Antibody substitutions against TilS, one question at a time

The target is tRNA lysidine(34) synthetase (TilS) from the Terrabacteria group, with this sequence: MENNNNVCRLLRNDYIEPLYIRTRKHGDKICSKGMTGHQKVKDIFIDKKIPMKDRDLWPIVVDATDTIIWIPGIKKSKIDKSNKEKYDIILKYY
The starting antibody Fv, whose residues are numbered sequentially along each chain, is: VH: EVQLVESGGGLVQPGGSLRLSCAASEITSDRYVDRWVRQAPGKGLEWVSDITTYGTTHYADSVKGRFSISRDNSKNTMYLQMSDLRAEDTAVYYCARIEKESGEIKKVWGQGTTVTVSS VL: DIQMTQSPASLSASVGDRVTISCQASQDIGDYLNWYQHKPGRAPKLLIFDATKLDTGVPSRFSGSGSGTHFTLTISSLQPEDIATYYCLQTFTFPLTFGGGTKVEIK

Backbone model:
């Protein structure tokens, strides 16, 4: 995809390490890139028409505080950097 | 400025239980992780457990099923409930808070509390 | 789990000496490595984060280098207050793991 939700670029000061992958849990929300508020992961999955069987298996990337950084293929958080900005690490979803 | 104070250490028999507390002097952020790290006599540092503001927990393999980390947000205090204690759990236990504030990451440590598991 | 191997386990050096401590990870951890100084009776103190970055207030005689699997902490001119045990910590993934430590003493 050209919007490239399969790639997430981060500055280390914008998250608390380690990053880890989990599945969704009740009340999950993400501060989406370009927004000032939070979106519920439930609503994002509905809006993206993710099949119900896939929602509980979908990877969610979080930092050590359990803050959602990236929902691979679907949504990036406000801390995602463009390829024109400085970043320390790049994460890719295949 | 956040300060952390551990308490609850002491002498306990093998198989016993003990609860450690880590009281924070103030709340400065809603995005942080609280951490326990221990050092057994003559040994190196060992990470024990993390808990987030949101209640997500992580444990070292050495303590899974025996230790339980929790938080009382009304008291700004985290707890480490230790059960089925063993001689190898004898250590100084340090609490720490890692938080993000205004784009900075801050790490604060307590002074430690001693747990001795001995018959 | 990622194992962190430090060497040497201990060393003794004179004031003013250059001291080098190494740390090796059992897998590639990128730059996700911190160095801590620990003195008896005190909390651990962060010296270096992200393998090479000096924490605020840490003397410039401390430096870190390395990436991937091999990392080094260097004290360019050892001072009496540097007597401590030094630990590396990987922060790439849970569970977090420390190296075994390097005890530094003055001759």
């Amino acid at each position: 995809m050209e919007n490239n939700n399969n790639v997430c670029r981060l500055l280390r000061n914008d998250y608390i390490e380690p990053l880890y992958i989990r599945t969704r849990k009740h009340g999950d929300k993400i501060c989406s890139k370009g927004m000032t508020g939070h979106q519920k992961v439930k609503d994002i999955f509905i809006d993206k028409k993710i099949p119900m069987k896939d929602r509980d298996l979908w990877p969610i990337v979080v930092d050590a505080t359990d803050t959602i950084i990236w929902i691979p293929g679907i949504k990036k958080s406000k801390i995602d950097k463009s390829n024109k900005e400085k970043y320390d690490i790049i994460l890719k979803y295949y | 400025e956040v300060q952390l104070v551990e308490s609850g250490g002491g002498l306990v028999q093998p198989g016993g239980s003990l609860r450690l507390s880590c009281a924070a002097s103030e709340i400065t952020s809603d995005r942080y992780v609280d951490r326990w790290v221990r050092q057994a006599p003559g040994k190196g540092l060992e990470w024990v457990s993390d808990i987030t503001t949101y209640g997500t927990t992580h444990y070292a393999d050495s303590v899974k099923g025996r230790f339980s980390i929790s938080r009382d947000n009304s008291k700004n205090t985290m707890y480490l409930q230790m059960s089925d204690l063993r001689a190898e759990d004898t250590a100084v236990y340090y609490c720490a808070r890692i938080e993000k504030e205004s784009g900075e990451i801050k790490k604060v440590w307590g002074q430690g509390t001693t747990v001795t598991v001995s018959s | 789990d990622i194992q962190m191997t430090q060497s040497p386990a201990s060393l003794s050096a004179s004031v003013g000496d250059r001291v080098t401590i190494s740390c090796q990870a059992s897998q590639d951890i990128g730059d996700y490595l911190n160095w801590y100084q620990h003195k008896p009776g005190r909390a651990p103190k962060l010296l270096i984060f992200d393998a090479t970055k000096l924490d605020t207030g840490v003397p410039s005689r401390f430096s870190g280098s390395g990436s991937g699997t091999h990392f080094t902490l260097t004290i360019s001119s050892l001072q009496p207050e540097d007597i401590a045990t030094y630990y590396c910590l990987q922060t790439f993934t849970f569970p977090l793991t420390f190296g075994g430590g390097t005890k530094v003493e003055i001759k």
Every structure and every binding effect described here is a computer prediction; none has been measured in a laboratory.

Q: Thr52 sits in CDR-H2 of the heavy chain. What happens with Thr52→Asn, which swaps a small hydroxyl side chain for a slightly longer amide?

A: Little change is predicted, so the starting design remains the best design so far. Heavy-chain Thr52 rests against Thr65 and Asp66 of TilS. Asn52 keeps Thr65, loses the contact with Asp66, and forms a hydrogen bond to the backbone of Ala64. Nearby, heavy-chain Val33 gains contact with Ala64 and Thr65, and light-chain Asn34 hydrogen-bonds to Glu17. One inference is that the new polar contact roughly pays for the lost one, though the extra neighbouring contacts might have suggested more.

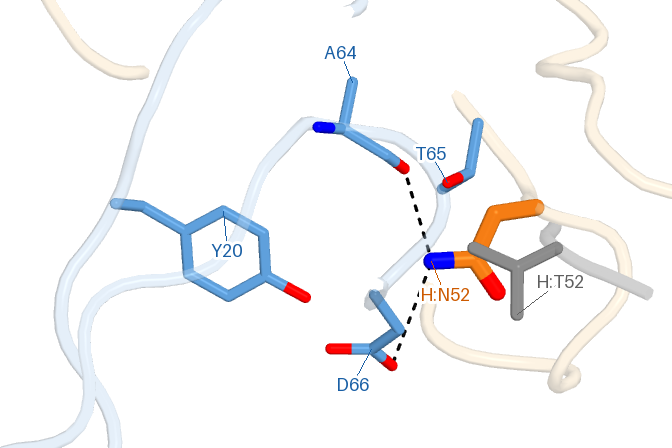
Heavy-chain Thr52→Asn near Tyr20, Ala64, Thr65 and Asp66 of TilS, with the old side chain gray, the new one orange and the target's residues blue. Here and below, any dashes link polar atoms that lie close in one sampled model; the description keeps to bonds found in a majority of the models.

Q: Tyr32 is in CDR-H1 of the heavy chain. What does Tyr32→His do, trading a phenol ring for a smaller, more polar one?

A: Predicted binding is about the same, and the substitution is not carried forward. Heavy-chain Tyr32 only grazes Thr65 of TilS, and His32 does likewise. With so little contact at stake, a neutral result is unsurprising.

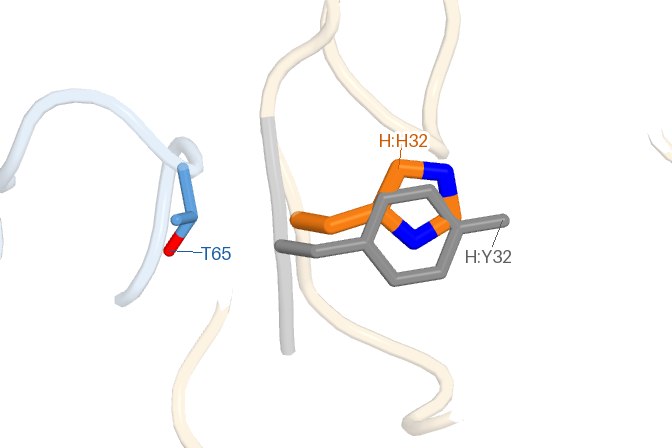
Heavy-chain Tyr32→His, with Thr65 of TilS.

Q: Next to it in CDR-H1 is heavy-chain Arg31. What follows from Arg31→Asn, which removes a positive charge and shortens the side chain?

A: This substitution is predicted to stabilize the complex, and the variant becomes the best design so far. Arg31 has many contacts to lose: a salt bridge with Asp63 of TilS, hydrogen bonds to Thr67 and the backbone of Asp14, and packing against Thr65 and Thr67. Asn31 keeps only hydrogen bonds, to Thr65 and Thr67. Meanwhile heavy-chain Lys100 exchanges its salt bridge with Asp14 for one with Asp63, and gains contact with Tyr15 and Ile16. A likely reason is that, without the competing positive charge of Arg31, Lys100 can pair with Asp63.

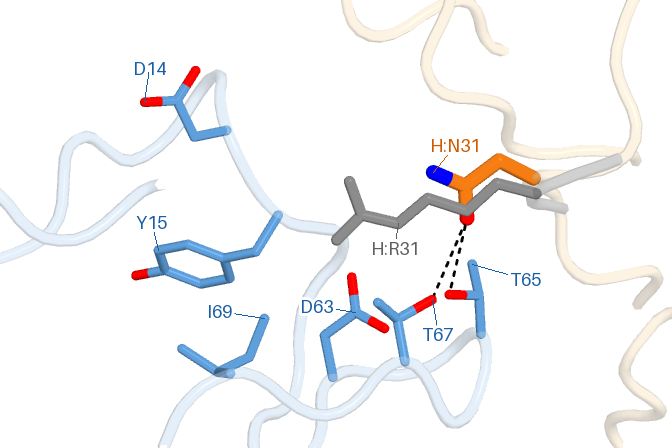
Heavy-chain Arg31→Asn, with Asp14, Tyr15, Asp63, Thr65, Thr67 and Ile69 of TilS.

Q: His58 lies in CDR-H2 of the heavy chain. How does the design respond to His58→Phe, a change to a larger, wholly nonpolar ring?

A: The substitution is expected to hurt, so His58 stays. In the best design so far, heavy-chain His58 lies against Tyr20 of TilS. The model does not place Phe58 reliably, so its contacts cannot be compared with those of histidine, and the cause of the predicted loss stays open.

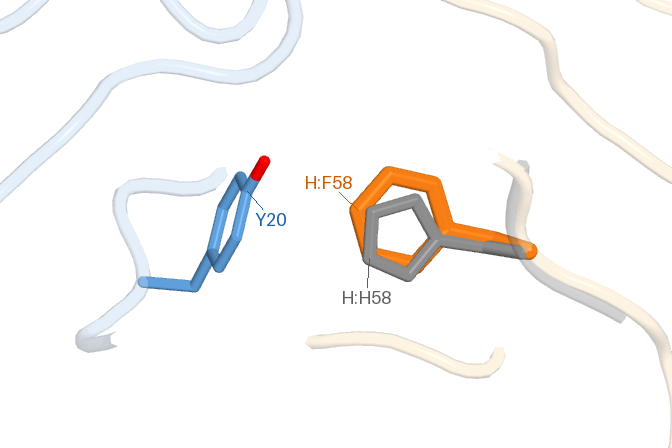
Heavy-chain His58→Phe, with Tyr20 of TilS.

Q: Gly103 is part of the long CDR-H3 loop of the heavy chain. What does Gly103→Ala, the addition of a single methyl group, change?

A: Almost nothing, according to the prediction, and glycine is retained. Both heavy-chain Gly103 and its alanine replacement sit at the fringe of TilS Asn13. The small methyl group appears to be tolerated without finding a useful partner.

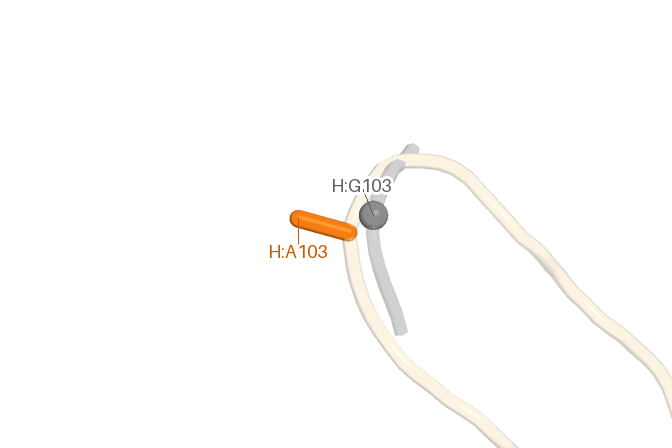
Heavy-chain Gly103→Ala, where no target residue is close enough to be drawn.

Q: Val33 is the CDR-H1 residue of the heavy chain just after Tyr32. What is the effect of Val33→Leu, which extends an aliphatic side chain?

A: The modelled interaction gets stronger, and the variant is the new best design so far. Heavy-chain Val33 touches Ala64 of TilS; Leu33 keeps that contact and also reaches Ile16. The gain probably comes from the larger nonpolar surface meeting a nonpolar partner.

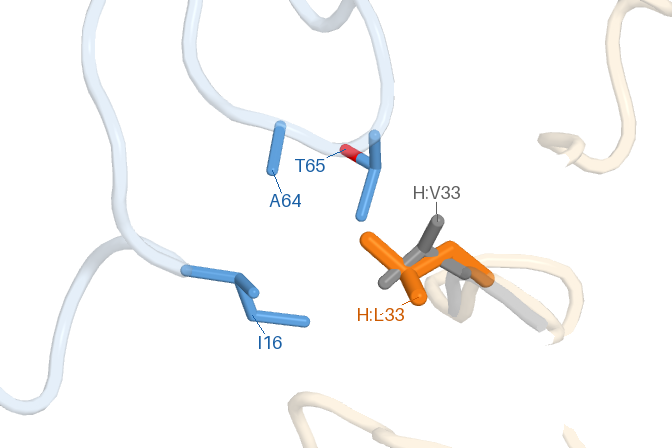
Heavy-chain Val33→Leu, with Ile16, Ala64 and Thr65 of TilS.

Q: Turning to the light chain, Thr93 sits in CDR-L3. What happens with Thr93→Phe, a small polar residue replaced by a large aromatic one?

A: A loss is predicted, and threonine is kept. Light-chain Thr93 has only marginal contact with Pro18 of TilS, and Phe93 has no more than that. The contacts therefore do not explain the result; they show only that the added aromatic surface goes largely unused against the target.

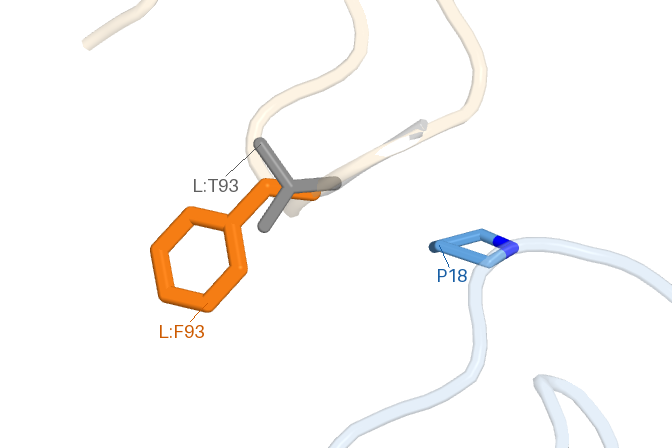
Light-chain Thr93→Phe, with Pro18 of TilS.

Q: Three substitutions now come together: heavy-chain Thr52→Ser in CDR-H2, light-chain Asn34→Trp in CDR-L1 and light-chain Phe94→Leu in CDR-L3. How does the combination fare?

A: It is predicted to destabilize the complex strongly, and none of the three is carried forward. Some individual contacts look favourable: Ser52 keeps Thr65 of TilS and adds a hydrogen bond to its backbone, while Trp34 hydrogen-bonds to Glu17, which Asn34 only skirts. On the other side, Leu94 stays against Pro18 but loses the contact that Phe94 makes with Tyr20, and the backbone of heavy-chain Gly103 loses a hydrogen bond to Asn13. Losing an aromatic ring at 94 may contribute, but the three changes cannot be separated.

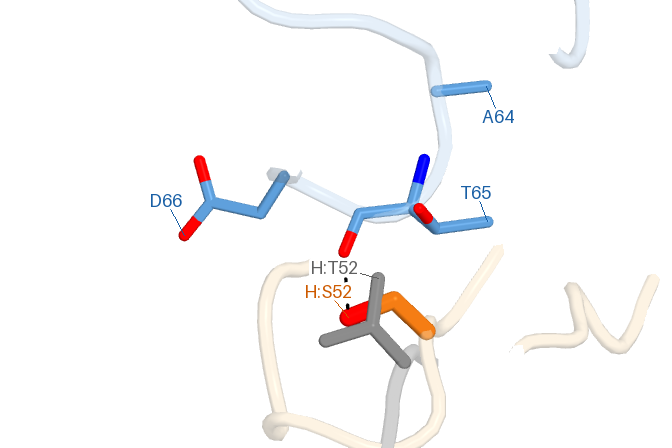
Heavy-chain Thr52→Ser, with Ala64, Thr65 and Asp66 of TilS.

Q: Another trio falls entirely in the light chain: Asp31→Ser in CDR-L1 + Asp50→Tyr in CDR-L2 + Phe94→Trp in CDR-L3. What do they do together?

A: Together they are predicted to boost binding, and all three enter the best design so far. Light-chain Asp50 has a salt bridge with Arg12 of TilS but also lies close to Glu17, a like charge. Tyr50 gives up both and rests against Arg12 and Asp88. Trp94 keeps the Pro18 and Tyr20 contacts of Phe94 and adds Ala64, while residue 31 makes no lasting contact either way. Elsewhere, heavy-chain Asn31 gains a hydrogen bond to Thr67 and light-chain Tyr32 reaches Ile89, but heavy-chain Leu33 loses Ala64, Thr56 loses its hydrogen bond to Lys25, and His58 loses Tyr20. Less negative charge near Glu17 and more aromatic surface are plausible reasons, with no way yet to divide the credit.

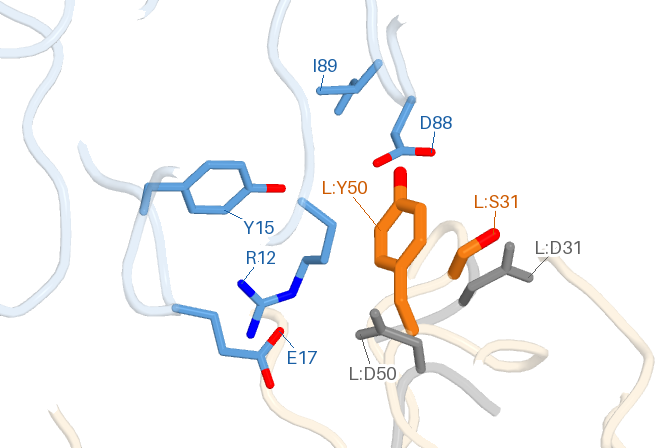
Light-chain Asp50→Tyr and Asp31→Ser, with Arg12, Tyr15, Glu17, Asp88 and Ile89 of TilS.

Q: Leu96 closes the target-facing part of CDR-L3 in the light chain. What comes of Leu96→Tyr, which brings in a bulkier ring with a hydroxyl?

A: Binding is predicted to diminish greatly, and leucine stays. On contacts alone this is puzzling: light-chain Tyr96 keeps Leu96's place against Pro18 of TilS and adds a hydrogen bond to the backbone of Glu17. The extra bulk may be poorly accommodated, but the listed contacts do not show that.

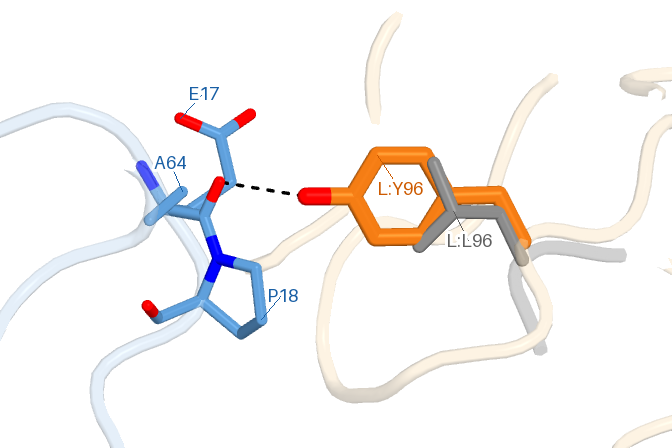
Light-chain Leu96→Tyr, with Glu17, Pro18 and Ala64 of TilS.

Q: Back in CDR-H1, what does heavy-chain Tyr32→Phe do, removing the hydroxyl but keeping the ring?

A: The outcome is essentially level with the best design so far, which does not change. Like Tyr32, heavy-chain Phe32 only brushes Thr65 of TilS. The hydroxyl seems to matter little here, in line with the neutral result for histidine at the same position.

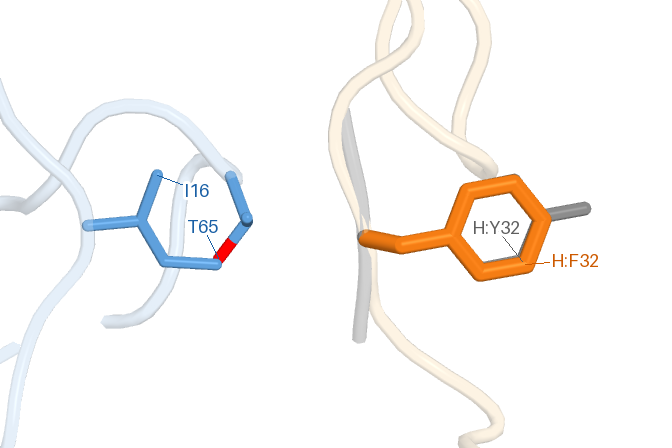
Heavy-chain Tyr32→Phe, with Ile16 and Thr65 of TilS.

Q: Light-chain residue 31, in CDR-L1, is now serine. What does Ser31→Asp do, restoring the negative charge in the presence of Tyr50 and Trp94?

A: The modelled interaction gets weaker, and serine is retained. Light-chain Asp31 gains a salt bridge with Arg12 of TilS, where Ser31 has no lasting contact, and Tyr50 gains a hydrogen bond and packing with Glu17. Heavy-chain Lys107 also moves out of its unfavourable closeness to Arg12. Against this, heavy-chain Leu33 loses Ile16 and light-chain Tyr32 loses Ile89. The lost nonpolar contacts may outweigh the new charge pair. In this background, then, serine at 31 is itself favoured over aspartate.

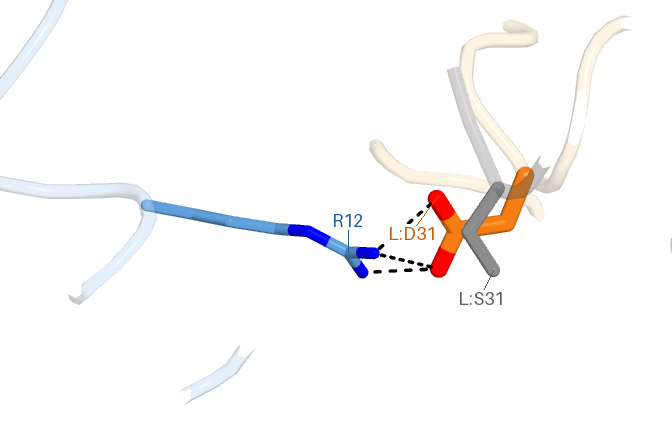
Light-chain Ser31→Asp, with Arg12 of TilS.

Q: Light-chain Tyr32 is the next residue along CDR-L1. What is the result of Tyr32→Lys, an aromatic ring exchanged for a flexible positive charge?

A: The substitution is predicted to weaken binding, and tyrosine remains. Light-chain Tyr32 hydrogen-bonds to Tyr15 of TilS and lies against Tyr15, Glu17 and Ile89. Lys32 keeps only Glu17, with which it now forms a salt bridge. Heavy-chain Leu33 also loses Ile16, and light-chain Asn34 loses its hydrogen bond to Glu17. The likeliest reading is that one charge pair does not replace the broad contact of an aromatic ring.

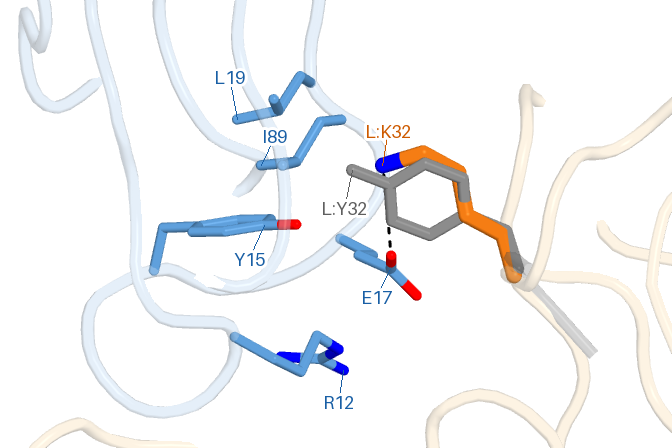
Light-chain Tyr32→Lys, with Arg12, Tyr15, Glu17, Leu19 and Ile89 of TilS.

Q: Glu99 precedes Lys100 in CDR-H3 of the heavy chain. What does Glu99→His do, removing a negative charge?

A: No real difference is predicted, and glutamate is kept. Heavy-chain Glu99 and His99 both make only slight contact with Ile16 of TilS, and the one recorded loss is Lys100's contact with Tyr15. The side chain at 99 probably contributes little directly.

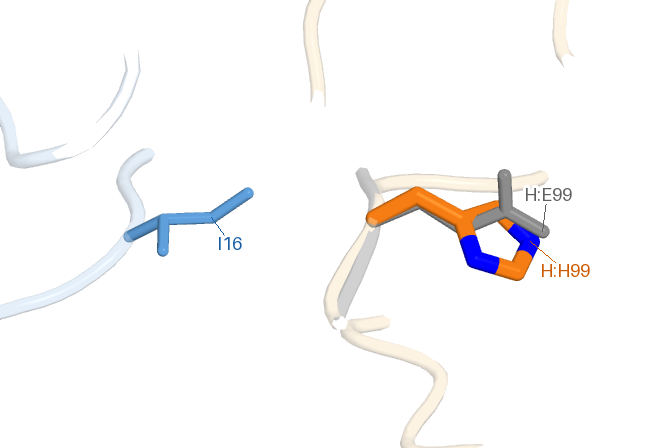
Heavy-chain Glu99→His, with Ile16 of TilS.

Q: Light-chain Thr93 in CDR-L3 comes up again. What happens with Thr93→Pro, this time a compact, rigid residue?

A: A large loss is predicted, and threonine holds its place. Light-chain Pro93 does rest against Tyr20 of TilS, a contact Thr93 lacks. Phe49 also gains Asp88, Tyr50 gains Ile89, and heavy-chain Leu33 trades Ile16 for Ala64. But light-chain Tyr32 loses both its hydrogen bond to Tyr15 and its packing there. That loss may be part of the reason, though it hardly seems enough to account for the size of the drop.

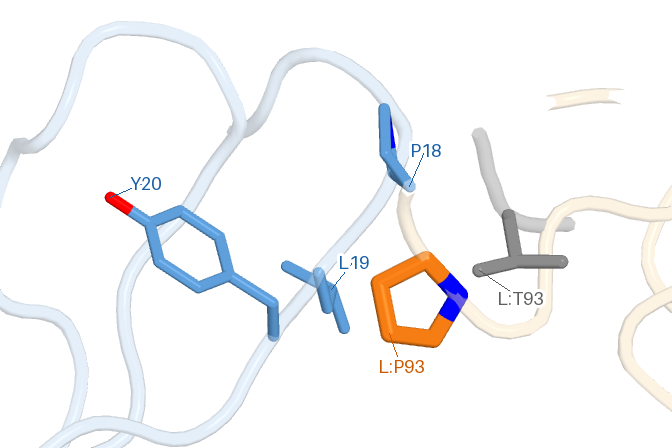
Light-chain Thr93→Pro, with Pro18, Leu19 and Tyr20 of TilS.

Q: Heavy-chain Thr52→Asn in CDR-H2 returns, now in a design carrying Asn31 and Leu33 in the heavy chain and Ser31, Tyr50 and Trp94 in the light chain. What does it do here?

A: This time it is expected to help, and the variant becomes the best design so far. Heavy-chain Thr52 rests against Thr65 of TilS. Asn52 keeps that contact and hydrogen-bonds to both the backbone of Ala64 and Asp66. Heavy-chain Leu33 regains Ala64, and Tyr54 settles against Asp66. The hydrogen bond to Asp66, absent when the same substitution was neutral, may help explain the difference; the surroundings of a residue clearly matter.

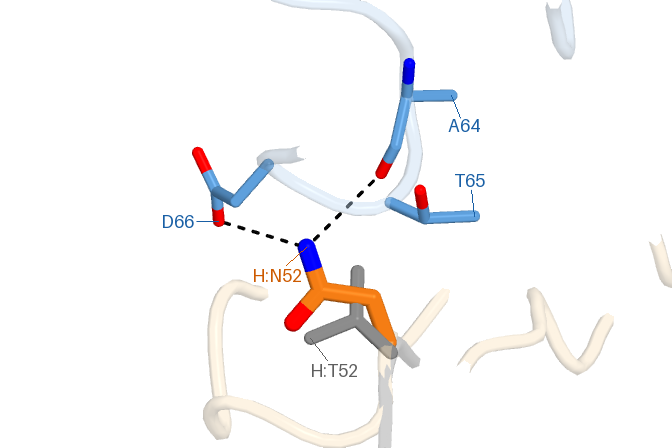
Heavy-chain Thr52→Asn, with Ala64, Thr65 and Asp66 of TilS.

Q: Asn34 is in CDR-L1 of the light chain. What follows from Asn34→Arg, a much longer side chain with a positive charge?

A: It is predicted to diminish binding severely, and asparagine stays. Light-chain Asn34 hydrogen-bonds to Glu17 of TilS. Arg34 forms a salt bridge with Glu17 instead, but brings its charge close to Arg12. Although light-chain Tyr50 gains Ile89, Tyr32 loses it, and heavy-chain Lys100 loses both its packing on Asp14 and its hydrogen bond to that residue's backbone. Repulsion from Arg12 is a reasonable partial explanation.

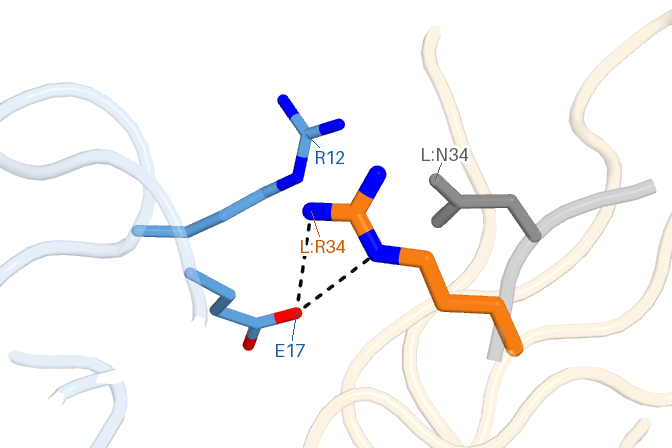
Light-chain Asn34→Arg, with Arg12 and Glu17 of TilS.

The overall best is the variant that brought in heavy-chain Asn52. Relative to the start it carries heavy-chain Arg31→Asn + Val33→Leu + Thr52→Asn and light-chain Asp31→Ser + Asp50→Tyr + Phe94→Trp, and its predicted gain over the start is large. Its sequence is: VH: EVQLVESGGGLVQPGGSLRLSCAASEITSDNYLDRWVRQAPGKGLEWVSDINTYGTTHYADSVKGRFSISRDNSKNTMYLQMSDLRAEDTAVYYCARIEKESGEIKKVWGQGTTVTVSS VL: DIQMTQSPASLSASVGDRVTISCQASQDIGSYLNWYQHKPGRAPKLLIFYATKLDTGVPSRFSGSGSGTHFTLTISSLQPEDIATYYCLQTFTWPLTFGGGTKVEIK

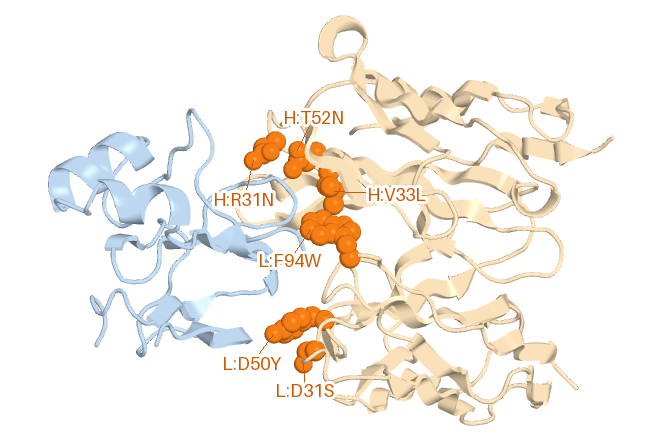
The whole final complex, with the target pale blue, the binder pale orange and the side chains that differ from the start shown as orange spheres.

What does this target want from a binder? In the heavy chain, the predictions favor a short polar residue at 31, which hydrogen-bonds to Thr65 and Thr67 and leaves Asp63 to Lys100. They favor leucine at 33, against Ile16 and Ala64, and asparagine at 52, near Ala64, Thr65 and Asp66, though its benefit depends on the surrounding design. Histidine is preferred to phenylalanine at 58, for reasons that remain unclear. Positions 32, 99 and 103 tolerate the changes tried and offer little leverage.

In the light chain, the predictions favor tyrosine at 32, touching Tyr15, Glu17 and Ile89, asparagine at 34, bonded to Glu17, and leucine at 96, against Pro18. Tyrosine at 50 and tryptophan at 94 look promising as aromatic surfaces, but they arrived together with Ser31, so their separate shares are unknown. Threonine at 93 is best left alone: both phenylalanine and proline are predicted to hurt.

The main thing to avoid is chasing single salt bridges around Arg12 and Glu17. Light-chain Asp31, Lys32 and Arg34 each gain one, yet each is predicted to weaken the complex while contacts elsewhere are lost. Here, well-matched nonpolar, aromatic and neutral polar side chains are the better bet.